# An antibody Fv against a Verrucomicrobiales TRAM domain protein

The target is a TRAM domain-containing protein from Verrucomicrobiales.

Target sequence: MMEIADRIETVAVIRRVLSPRTCHAVLPNGKEVFGTIGKRQPDFPLHEGASVRIRMHVADFSYGEMLEAA

Starting Fv, with VH and VL each numbered sequentially: VH: EVQLVQSGAEVKKPGESLKISCKGSGYTFTDNNIGWVRQMPGKGLEWMGIIDPAFGNTRYSPSFQGQVTISADKSITTAYLQWSSLKASDTAMYYCARNRRDTFPPVLDLWGQGTLVTVSS VL: DIVMTQTPLSSPVTLGQPASISCRSSQSLVDSYGDKYLSWLQQRPGQPPRLLIYEASDRASGVPDRFSGSGAGTDFTLKISRVEAEDVGVYYCMQSYSLPFTFGGGTKVEIK

The two are predicted to dock like this:
């Protein structure tokens, strides 16, 4: 069975860095979301204004894992 | 010292309103979500809904949509569960739980002590 | 809604013997990135639930290593290698793959 709805990736712009692991970012639709560094990119640097590829959890669209620089 | 502390037990009559609370301390409240879980006497766990206190977004289980209101006041690091008109079938233990967002995927890692709500005529 | 089916309903165990609890979901709890949206909770008598295992197999902080989780797809297992008196209680699996989050019906572990 194909599970299309559980995988939402987009490009977001970091608006504010909250800690070495967390930030607020803005999605293309203007929505502000909470972003975190996950296990896949443990050393990913957070910089305000940077574009990042982020995956959003289906159950919590206010929260995502940053994957890579876009 | 990282904890969720819930308001005390309640004894109510059908038709009364009620608002119970869950105060988070020892962590950054707005970096995490708060979920609510019901446990009816002698029964299992039921997820009721969740709130993101940073942005004010809520999502409810279909079974509880329209039956309760979940809210938060981030200035006092507190989440709420509220009924406008209690029914006897609302008699249960109610837990709040933190849905952690400094890791992925999220996990309900911290639980309040529970609030027993008894609704009887 | 994702249905979580938990067996057995009750698991009476002699102290020091193993216990094994099964959880089956109505659809896969593993996403395309390999993350497993399955947690195990313990509820001792008169206490709130406590997180034991997340991501199917990762122990939460402070959880003894006699607890282990395994599984993928739709089939998950919690094992207690040697049951102690403090392990008495009800164990729940929970999925956080999609809303609404759902729980298994619970397994009561008790000393016989």
């Amino acid at each position: 069975m194909m599970e299309i709805a559980d995988r939402i990736e987009t490009v977001a712009v970091i608006r504010r860095v909250l800690s070495p692991r967390t930030c607020h970012a803005v999605l293309p639709n203007g929505k502000e979301v909470f972003g975190t560094i996950g296990k896949r990119q443990p050393d990913f640097p957070l910089h305000e204004g940077a574009s990042v590829r982020i995956r959003m959890h289906v159950a919590d669209f206010s929260y995502g894992e940053m994957l890579e620089a876009a | 010292e990282v904890q969720l502390v819930q308001s005390g037990a309640e004894v109510k009559k059908p038709g009364e309103s009620l608002k119970i609370s869950c105060k988070g301390s020892g962590y950054t409240f707005t970096d995490n979500n708060i979920g609510w879980v019901r446990q009816m006497p002698g029964k299992g766990l039921e997820w009721m809904g969740i709130i993101d206190p940073a942005f004010g977004n809520t999502r409810y289980s279909p079974s509880f949509q329209g039956q309760v209101t979940i809210s938060a006041d981030k200035s006092i690091t507190t989440a709420y569960l509220q009924w406008s008109s209690l029914k006897a079938s609302d008699t249960a233990m109610y837990y709040c739980a933190r849905n952690r967002r400094d890791t992925f995927p999220p996990v309900l890692d911290l639980w309040g002590q529970g609030t027993l709500v008894t609704v009887s005529s | 809604d994702i249905v979580m089916t938990q067996t057995p309903l009750s698991s009476p165990v002699t102290l020091g013997q193993p216990a094994s609890i099964s959880c089956r979901s109505s659809q896969s709890l593993v996403d395309s990135y390999g993350d497993k949206y399955l947690s195990w909770l313990q509820q001792r008598p008169g206490q709130p639930p406590r997180l034991l295992i997340y991501e199917a197999s990762d122990r939460a902080s402070g959880v003894p290593d006699r607890f282990s989780g395994s599984g993928a797809g739709t089939d998950f297992t919690l094992k207690i290698s040697r049951v102690e008196a403090e392990d008495v209680g009800v164990y729940y699996c929970m999925q956080s793959y999609s809303l609404p989050f759902t729980f298994g019906g619970g397994t009561k572990v008790e000393i016989k």

Every structure and binding effect described here is computed, and none has been measured.

## 1. VL Tyr97

The first candidate has phenylalanine in place of VL Tyr97, a CDR-L3 residue that lies against target Asp6 and hydrogen-bonds to it. Predicted affinity is essentially unchanged, and the starting design remains the parent. The new ring loses Asp6 and only grazes target His57, Val58 and Ala59, suggesting that the hydrogen bond contributes little.

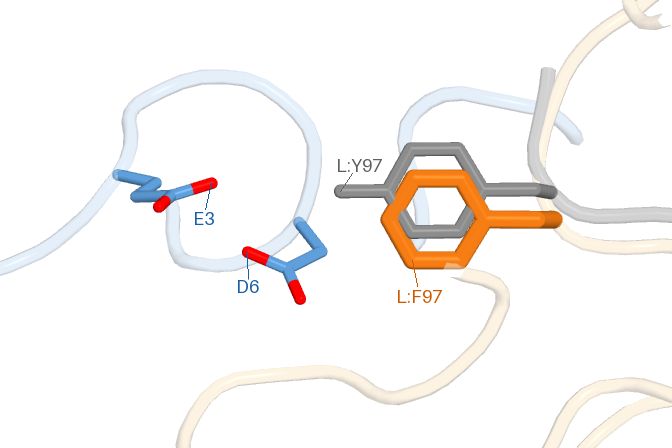
Phenylalanine (orange) in place of VL Tyr97 (gray), with target Glu3 and Asp6 (blue). These views use one predicted model apiece and draw its polar contacts as dashes; the text follows the consensus of the predictions, so the two can differ.

## 2. VH Ala54

Tyrosine goes in place of VH Ala54, which sits in CDR-H2 without a persistent target contact. Predicted affinity rises, and this candidate becomes the parent. Both the tyrosine and neighboring VH Phe55 now rest against target His24. The larger side chain probably covers surface that a methyl group cannot reach.

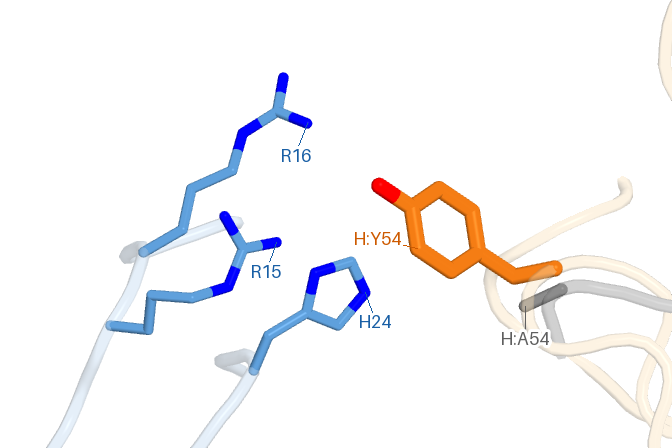
Tyrosine in place of VH Ala54, with target Arg15, Arg16 and His24.

## 3. VH Asn33 and VL Asp31

This candidate combines aspartate in place of VH Asn33, which hydrogen-bonds to target Asp60, with leucine in place of VL Asp31, which forms salt bridges with target Arg7 and Arg55. Predicted affinity falls sharply, and the parent stays. No reliable binding geometry emerges. Repulsion from Asp60 and loss of the salt bridges are both plausible causes.

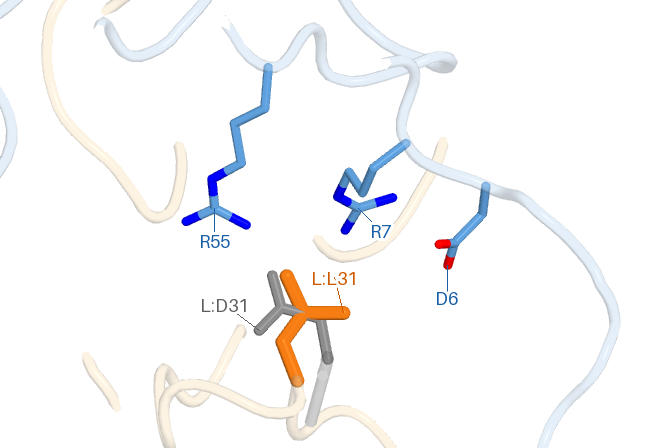
Leucine in place of VL Asp31, overlaid on the parent's pose, with target Asp6, Arg7 and Arg55.

## 4. VH Tyr54

Glycine in place of VH Tyr54 removes the ring that meets target His24. Predicted affinity decreases, so tyrosine is retained. Glycine makes no lasting contact, and gains elsewhere, including VH Phe55 against target Phe34, apparently do not compensate.

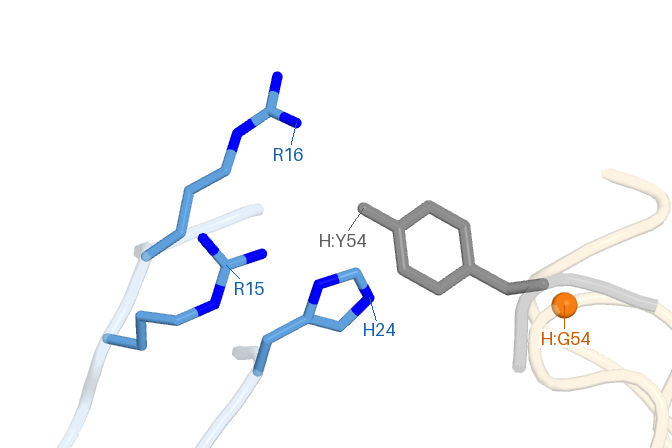
Glycine in place of VH Tyr54, with target Arg15, Arg16 and His24.

## 5. VL Leu99

In CDR-L3, valine stands in place of VL Leu99, which touches target Ala59. Predicted affinity holds steady, and the parent is kept. Valine still reaches Ala59, although VH Arg59 loses contact with target Phe61. Either aliphatic side chain seems adequate for this small nonpolar patch.

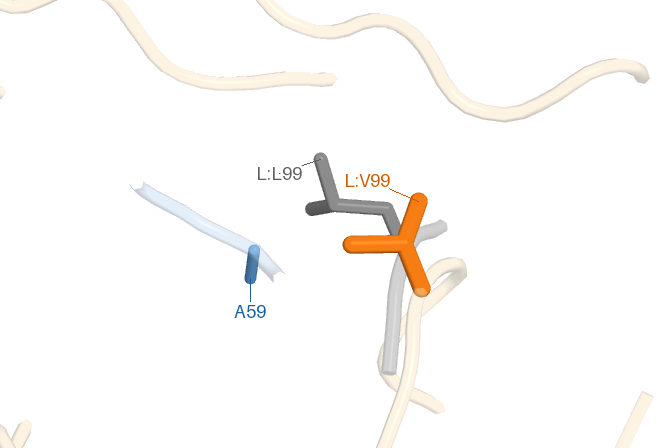
Valine in place of VL Leu99, with target Ala59.

## 6. VH Phe104 and VL Tyr37

Leucine in place of VH Phe104 accompanies aspartate in place of VL Tyr37. The CDR-H3 phenylalanine nestles among target Arg55, His57, Tyr63, Gly64 and Glu65, while the CDR-L1 tyrosine contacts His57 and hydrogen-bonds to target Arg7. A large decrease in predicted affinity follows, and neither mutation is kept. The complex cannot be modelled with confidence. Removing both rings probably strips away the packing around His57, though their separate shares are unknown.

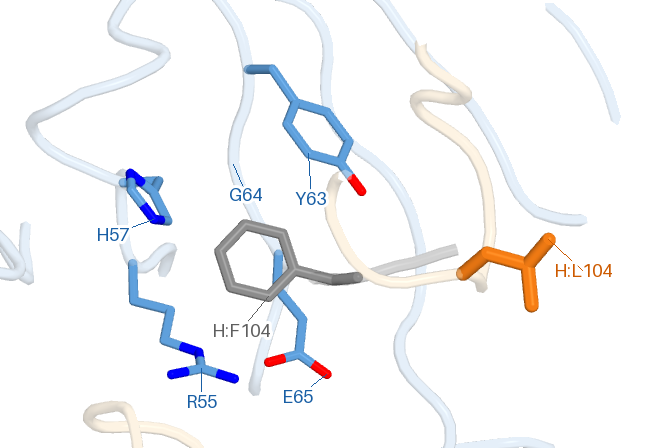
Leucine in place of VH Phe104, overlaid on the parent's pose, with target Arg55, His57 and Tyr63.

## 7. VH Tyr54 and VL Asp31

Isoleucine appears in place of both VH Tyr54, the partner of target His24, and VL Asp31, the partner of target Arg7 and Arg55. Predicted affinity falls, leaving the parent as it was. Each isoleucine merely brushes those residues, and VL Tyr33 loses its hydrogen bonds to target Glu9 and Arg40. Despite new bonds elsewhere, a branched hydrocarbon seems a poor substitute for the ring, the charge or both.

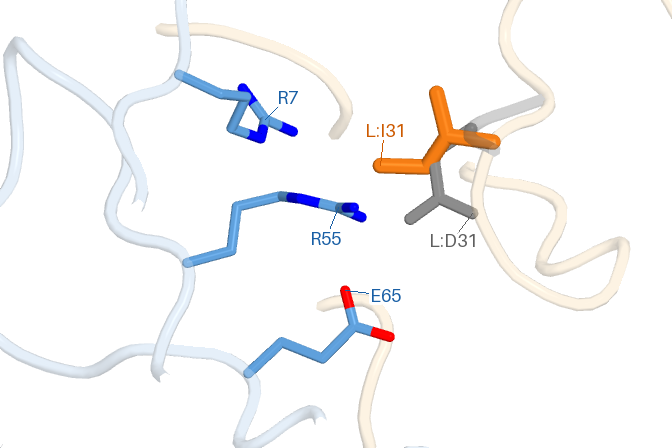
Isoleucine in place of VL Asp31, with the parent overlaid on the new pose beside target Arg7, Arg55 and Glu65.

## 8. VL Tyr97

Phenylalanine in place of VL Tyr97 returns in the current parent, where the tyrosine hydrogen-bonds to target Asp6 and has a backbone hydrogen bond with target His57. Predicted affinity hardly moves, and tyrosine stays. Phenylalanine lies against Asp6 with neither bond, so both appear dispensable.

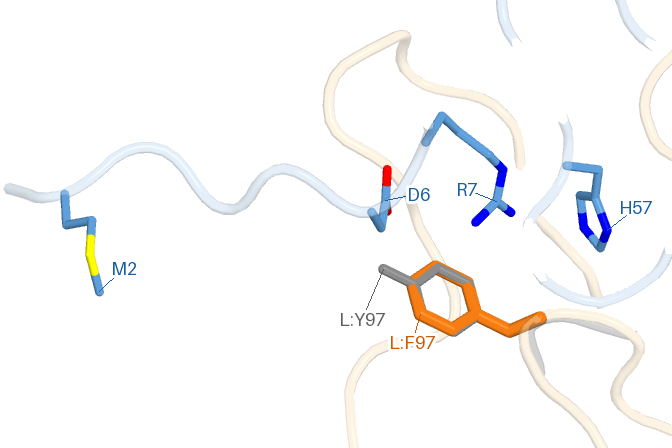
Phenylalanine in place of VL Tyr97, with target Asp6, Arg7 and His57.

## 9. VL Ser96

The next mutation puts phenylalanine in place of VL Ser96, a CDR-L3 residue joined to target His57 by a backbone hydrogen bond. Predicted affinity is about the same, and serine is retained. The bond survives and the ring adds no contact, as might be expected if this position acts through its main chain.

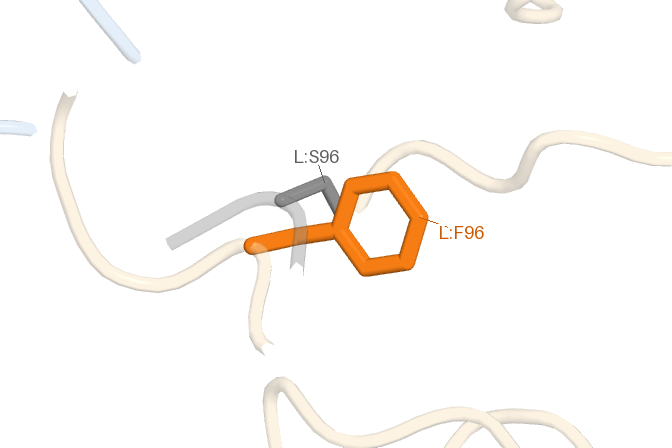
Phenylalanine in place of VL Ser96, with no target residue near enough to show.

## 10. VH Arg101 and VL Tyr33

Here methionine in place of VH Arg101 joins glutamine in place of VL Tyr33. The arginine lies against target Phe34 and Tyr63. The tyrosine hydrogen-bonds to target Glu9 and contacts target Arg40, Arg55 and Leu67. Predicted affinity falls steeply, and the pair is discarded. Without a trustworthy model of the complex, the cause is uncertain. Methionine lacks the cationic group that aromatic faces often favor, and glutamine lacks tyrosine's broad surface.

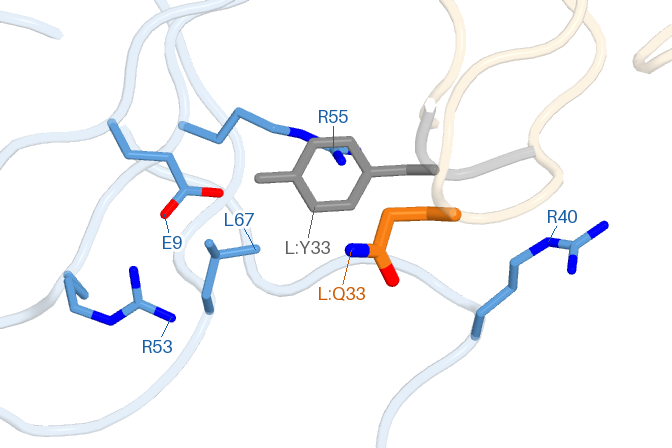
Glutamine in place of VL Tyr33, with target Glu9, Arg40, Arg55 and Leu67.

## 11. VH Tyr54

Phenylalanine in place of VH Tyr54 deletes the hydroxyl from the ring beside target His24. There is no appreciable change in predicted affinity, and the parent stands. The His24 contact persists. Together with the alanine and glycine results, this points to the ring as the useful feature in this parent.

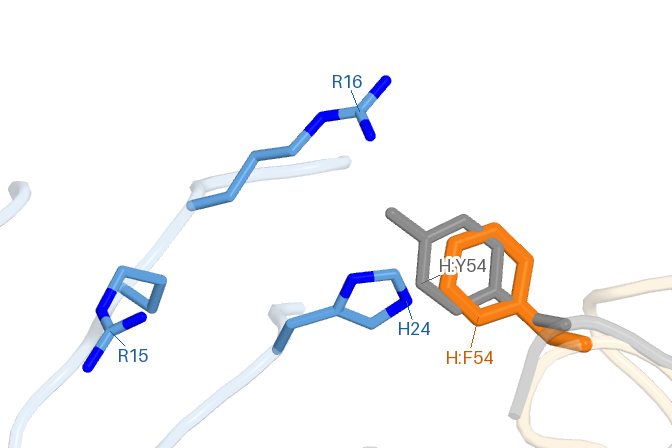
Phenylalanine in place of VH Tyr54, with target Arg15, Arg16 and His24.

## 12. VH Tyr54 and VL Tyr33

This candidate carries alanine in place of VH Tyr54, which meets target His24, and arginine in place of VL Tyr33, which meets target Glu9, Arg40, Arg55 and Leu67. Predicted affinity decreases, so both tyrosines remain. Alanine loses His24. Arginine forms a salt bridge with target Glu65 and a hydrogen bond with target Gln41, but gives up Glu9 and brings positive charge close to Arg55. Since alanine alone is already less favorable than tyrosine, the arginine's own effect is unclear.

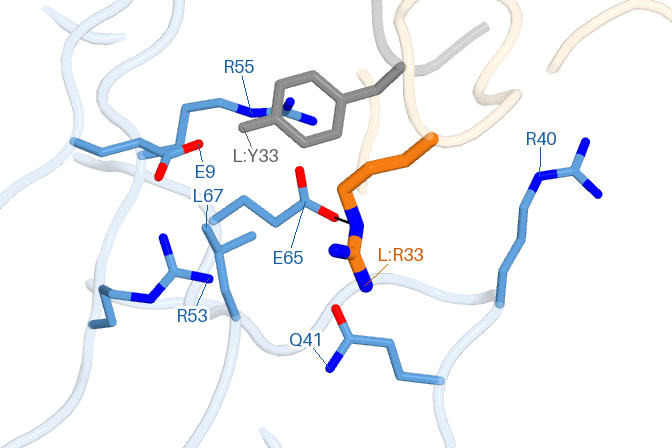
Arginine in place of VL Tyr33, with target Glu9, Gln41, Arg55 and Glu65.

## 13. VH Asn57

Glutamine in place of VH Asn57 lengthens a CDR-H2 side chain that skims target Lys31 and Ser62. Predicted affinity stays level, and the mutation is not carried forward. Glutamine makes only glancing contact with Lys31, consistent with a peripheral position.

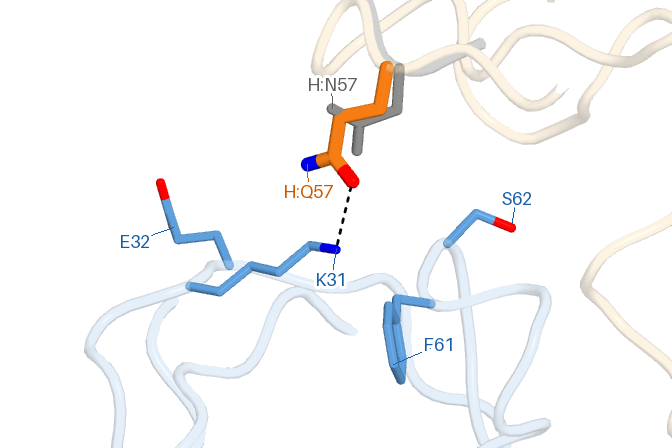
Glutamine in place of VH Asn57, with target Lys31, Glu32, Phe61 and Ser62.

## 14. VH Asp52 and VL Leu99

Methionine in place of VH Asp52, which touches target Ser62, is paired with phenylalanine in place of VL Leu99, which touches target Ala59. The result is a fall in predicted affinity, and the parent is kept. Both contacts persist, but VH Phe55 loses target His24, and VL Tyr37 and VL Tyr97 lose their packing against target Arg7 and Asp6, respectively. Added bulk at either site may displace neighboring loops.

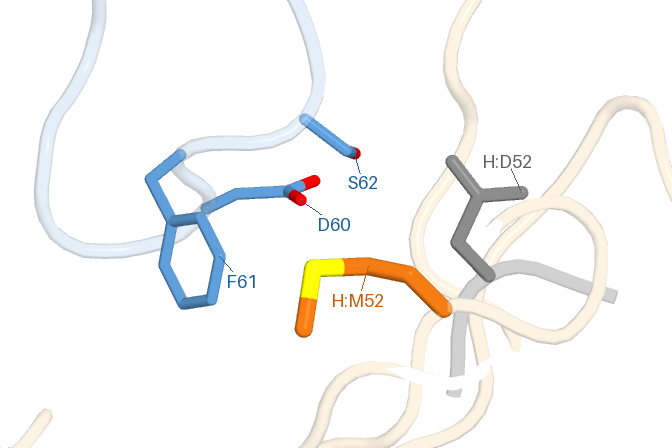
Methionine in place of VH Asp52, with target Asp60, Phe61 and Ser62.

## 15. VH Phe55 and VH Asp102

The mutations are isoleucine in place of VH Phe55 and asparagine in place of VH Asp102. The ring covers target His24, Glu32 and Val33, whereas the aspartate scarcely reaches target Thr22 and Thr36. Predicted affinity decreases greatly, and neither is adopted. The binding geometry is too uncertain to interpret. Lost aromatic packing is a reasonable explanation, but removal of the CDR-H3 charge may also matter.

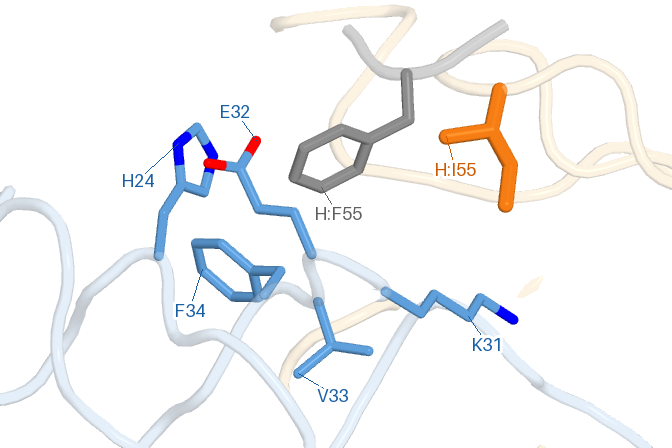
Isoleucine in place of VH Phe55, with target His24, Glu32 and Val33.

## 16. VH Phe104

Glutamate in place of VH Phe104 alters the residue that rests on target Arg55, His57 and the strand from Tyr63 to Glu65. Predicted affinity falls far below that of the parent, which is retained. No dependable pose is found. This single mutation shows that the position is sensitive, probably because a carboxylate cannot reproduce the ring's packing, is costly to bury and would lie near Glu65.

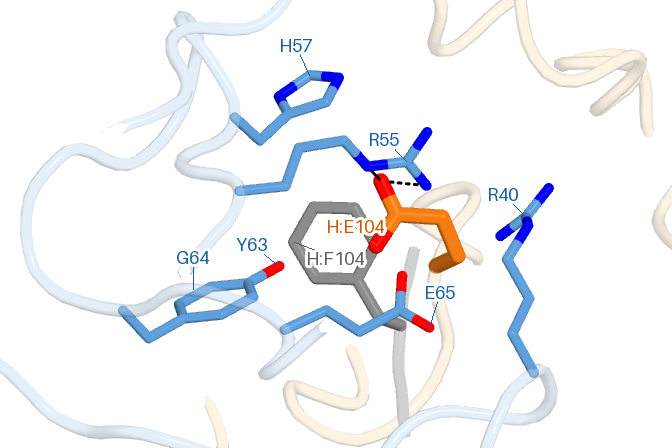
Glutamate in place of VH Phe104, with target Arg55, His57, Tyr63 and Glu65.

## 17. VH Asn99 and VH Pro105

Within CDR-H3, glutamine in place of VH Asn99 comes with valine in place of VH Pro105. The asparagine hydrogen-bonds to target Asp60, and the proline lightly touches target Tyr63. Predicted affinity increases greatly, and this candidate becomes the parent.

Glutamine hydrogen-bonds to Tyr63 instead of Asp60, while valine still only grazes Tyr63. Elsewhere, VH Tyr54 gains a hydrogen bond to target Arg16, VH Phe104 trades packing against Tyr63 for target Arg7, and VH Arg59 shifts from target Phe61 to target Ala59. VH Phe55 loses target His24. The longer amide may find a better partner, and removing proline may let the loop settle differently, but neither mutation can be credited alone.

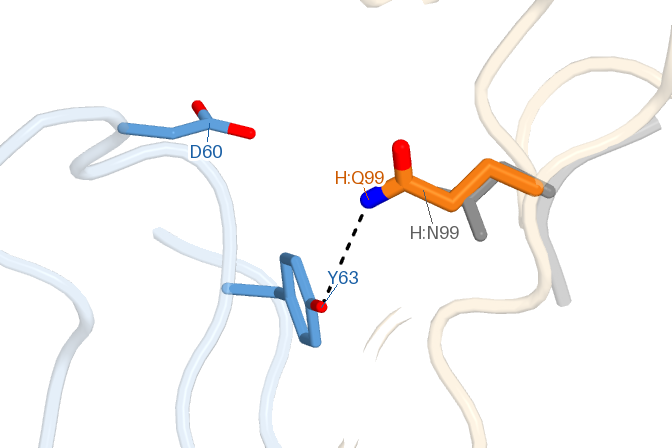
Glutamine in place of VH Asn99, with target Asp60 and Tyr63.

## The resulting design and the target's preferences

Candidate 17 is the best design overall, with tyrosine in place of VH Ala54, glutamine in place of VH Asn99 and valine in place of VH Pro105. Its predicted affinity is far above that of the starting Fv, and its interface is modelled with moderate confidence.

Final sequence: VH: EVQLVQSGAEVKKPGESLKISCKGSGYTFTDNNIGWVRQMPGKGLEWMGIIDPYFGNTRYSPSFQGQVTISADKSITTAYLQWSSLKASDTAMYYCARQRRDTFVPVLDLWGQGTLVTVSS VL: DIVMTQTPLSSPVTLGQPASISCRSSQSLVDSYGDKYLSWLQQRPGQPPRLLIYEASDRASGVPDRFSGSGAGTDFTLKISRVEAEDVGVYYCMQSYSLPFTFGGGTKVEIK

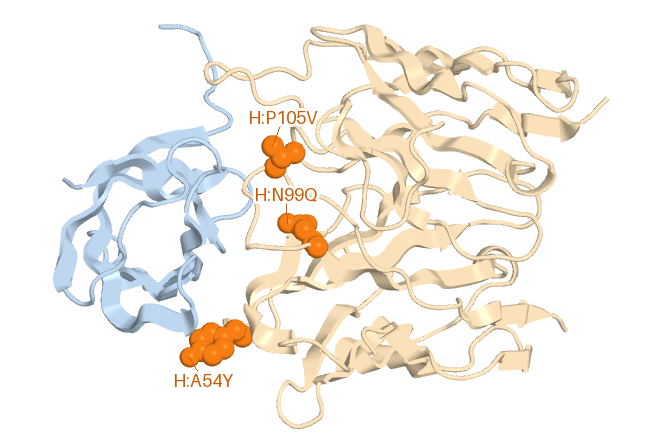
The final complex, with the target pale blue, the binder pale orange and the mutated side chains as orange spheres.

The predictions favor aromatic side chains laid against the target's strands. VH Phe104 occupies the patch around target Arg55, His57 and Glu65, and a ring at VH position 54, tyrosine or phenylalanine, covers target His24. VH Gln99 and VH Val105 are favored as a pair beside target Tyr63.

They also favor keeping the rings of VH Phe55, VL Tyr33 and VL Tyr37, the long cation of VH Arg101, the neutral amide of VH Asn33 and the acid of VL Asp31 facing target Arg55, although this evidence comes only from paired mutations. VH position 57 and VL positions 96, 97 and 99 tolerate the single mutations tried, without predicted gain.

The clearest things to avoid are an acid at VH position 104 and a very small residue at VH position 54. More tentatively, the predictions disfavor new negative charge beside target Asp60 and added bulk at VH position 52 together with VL position 99.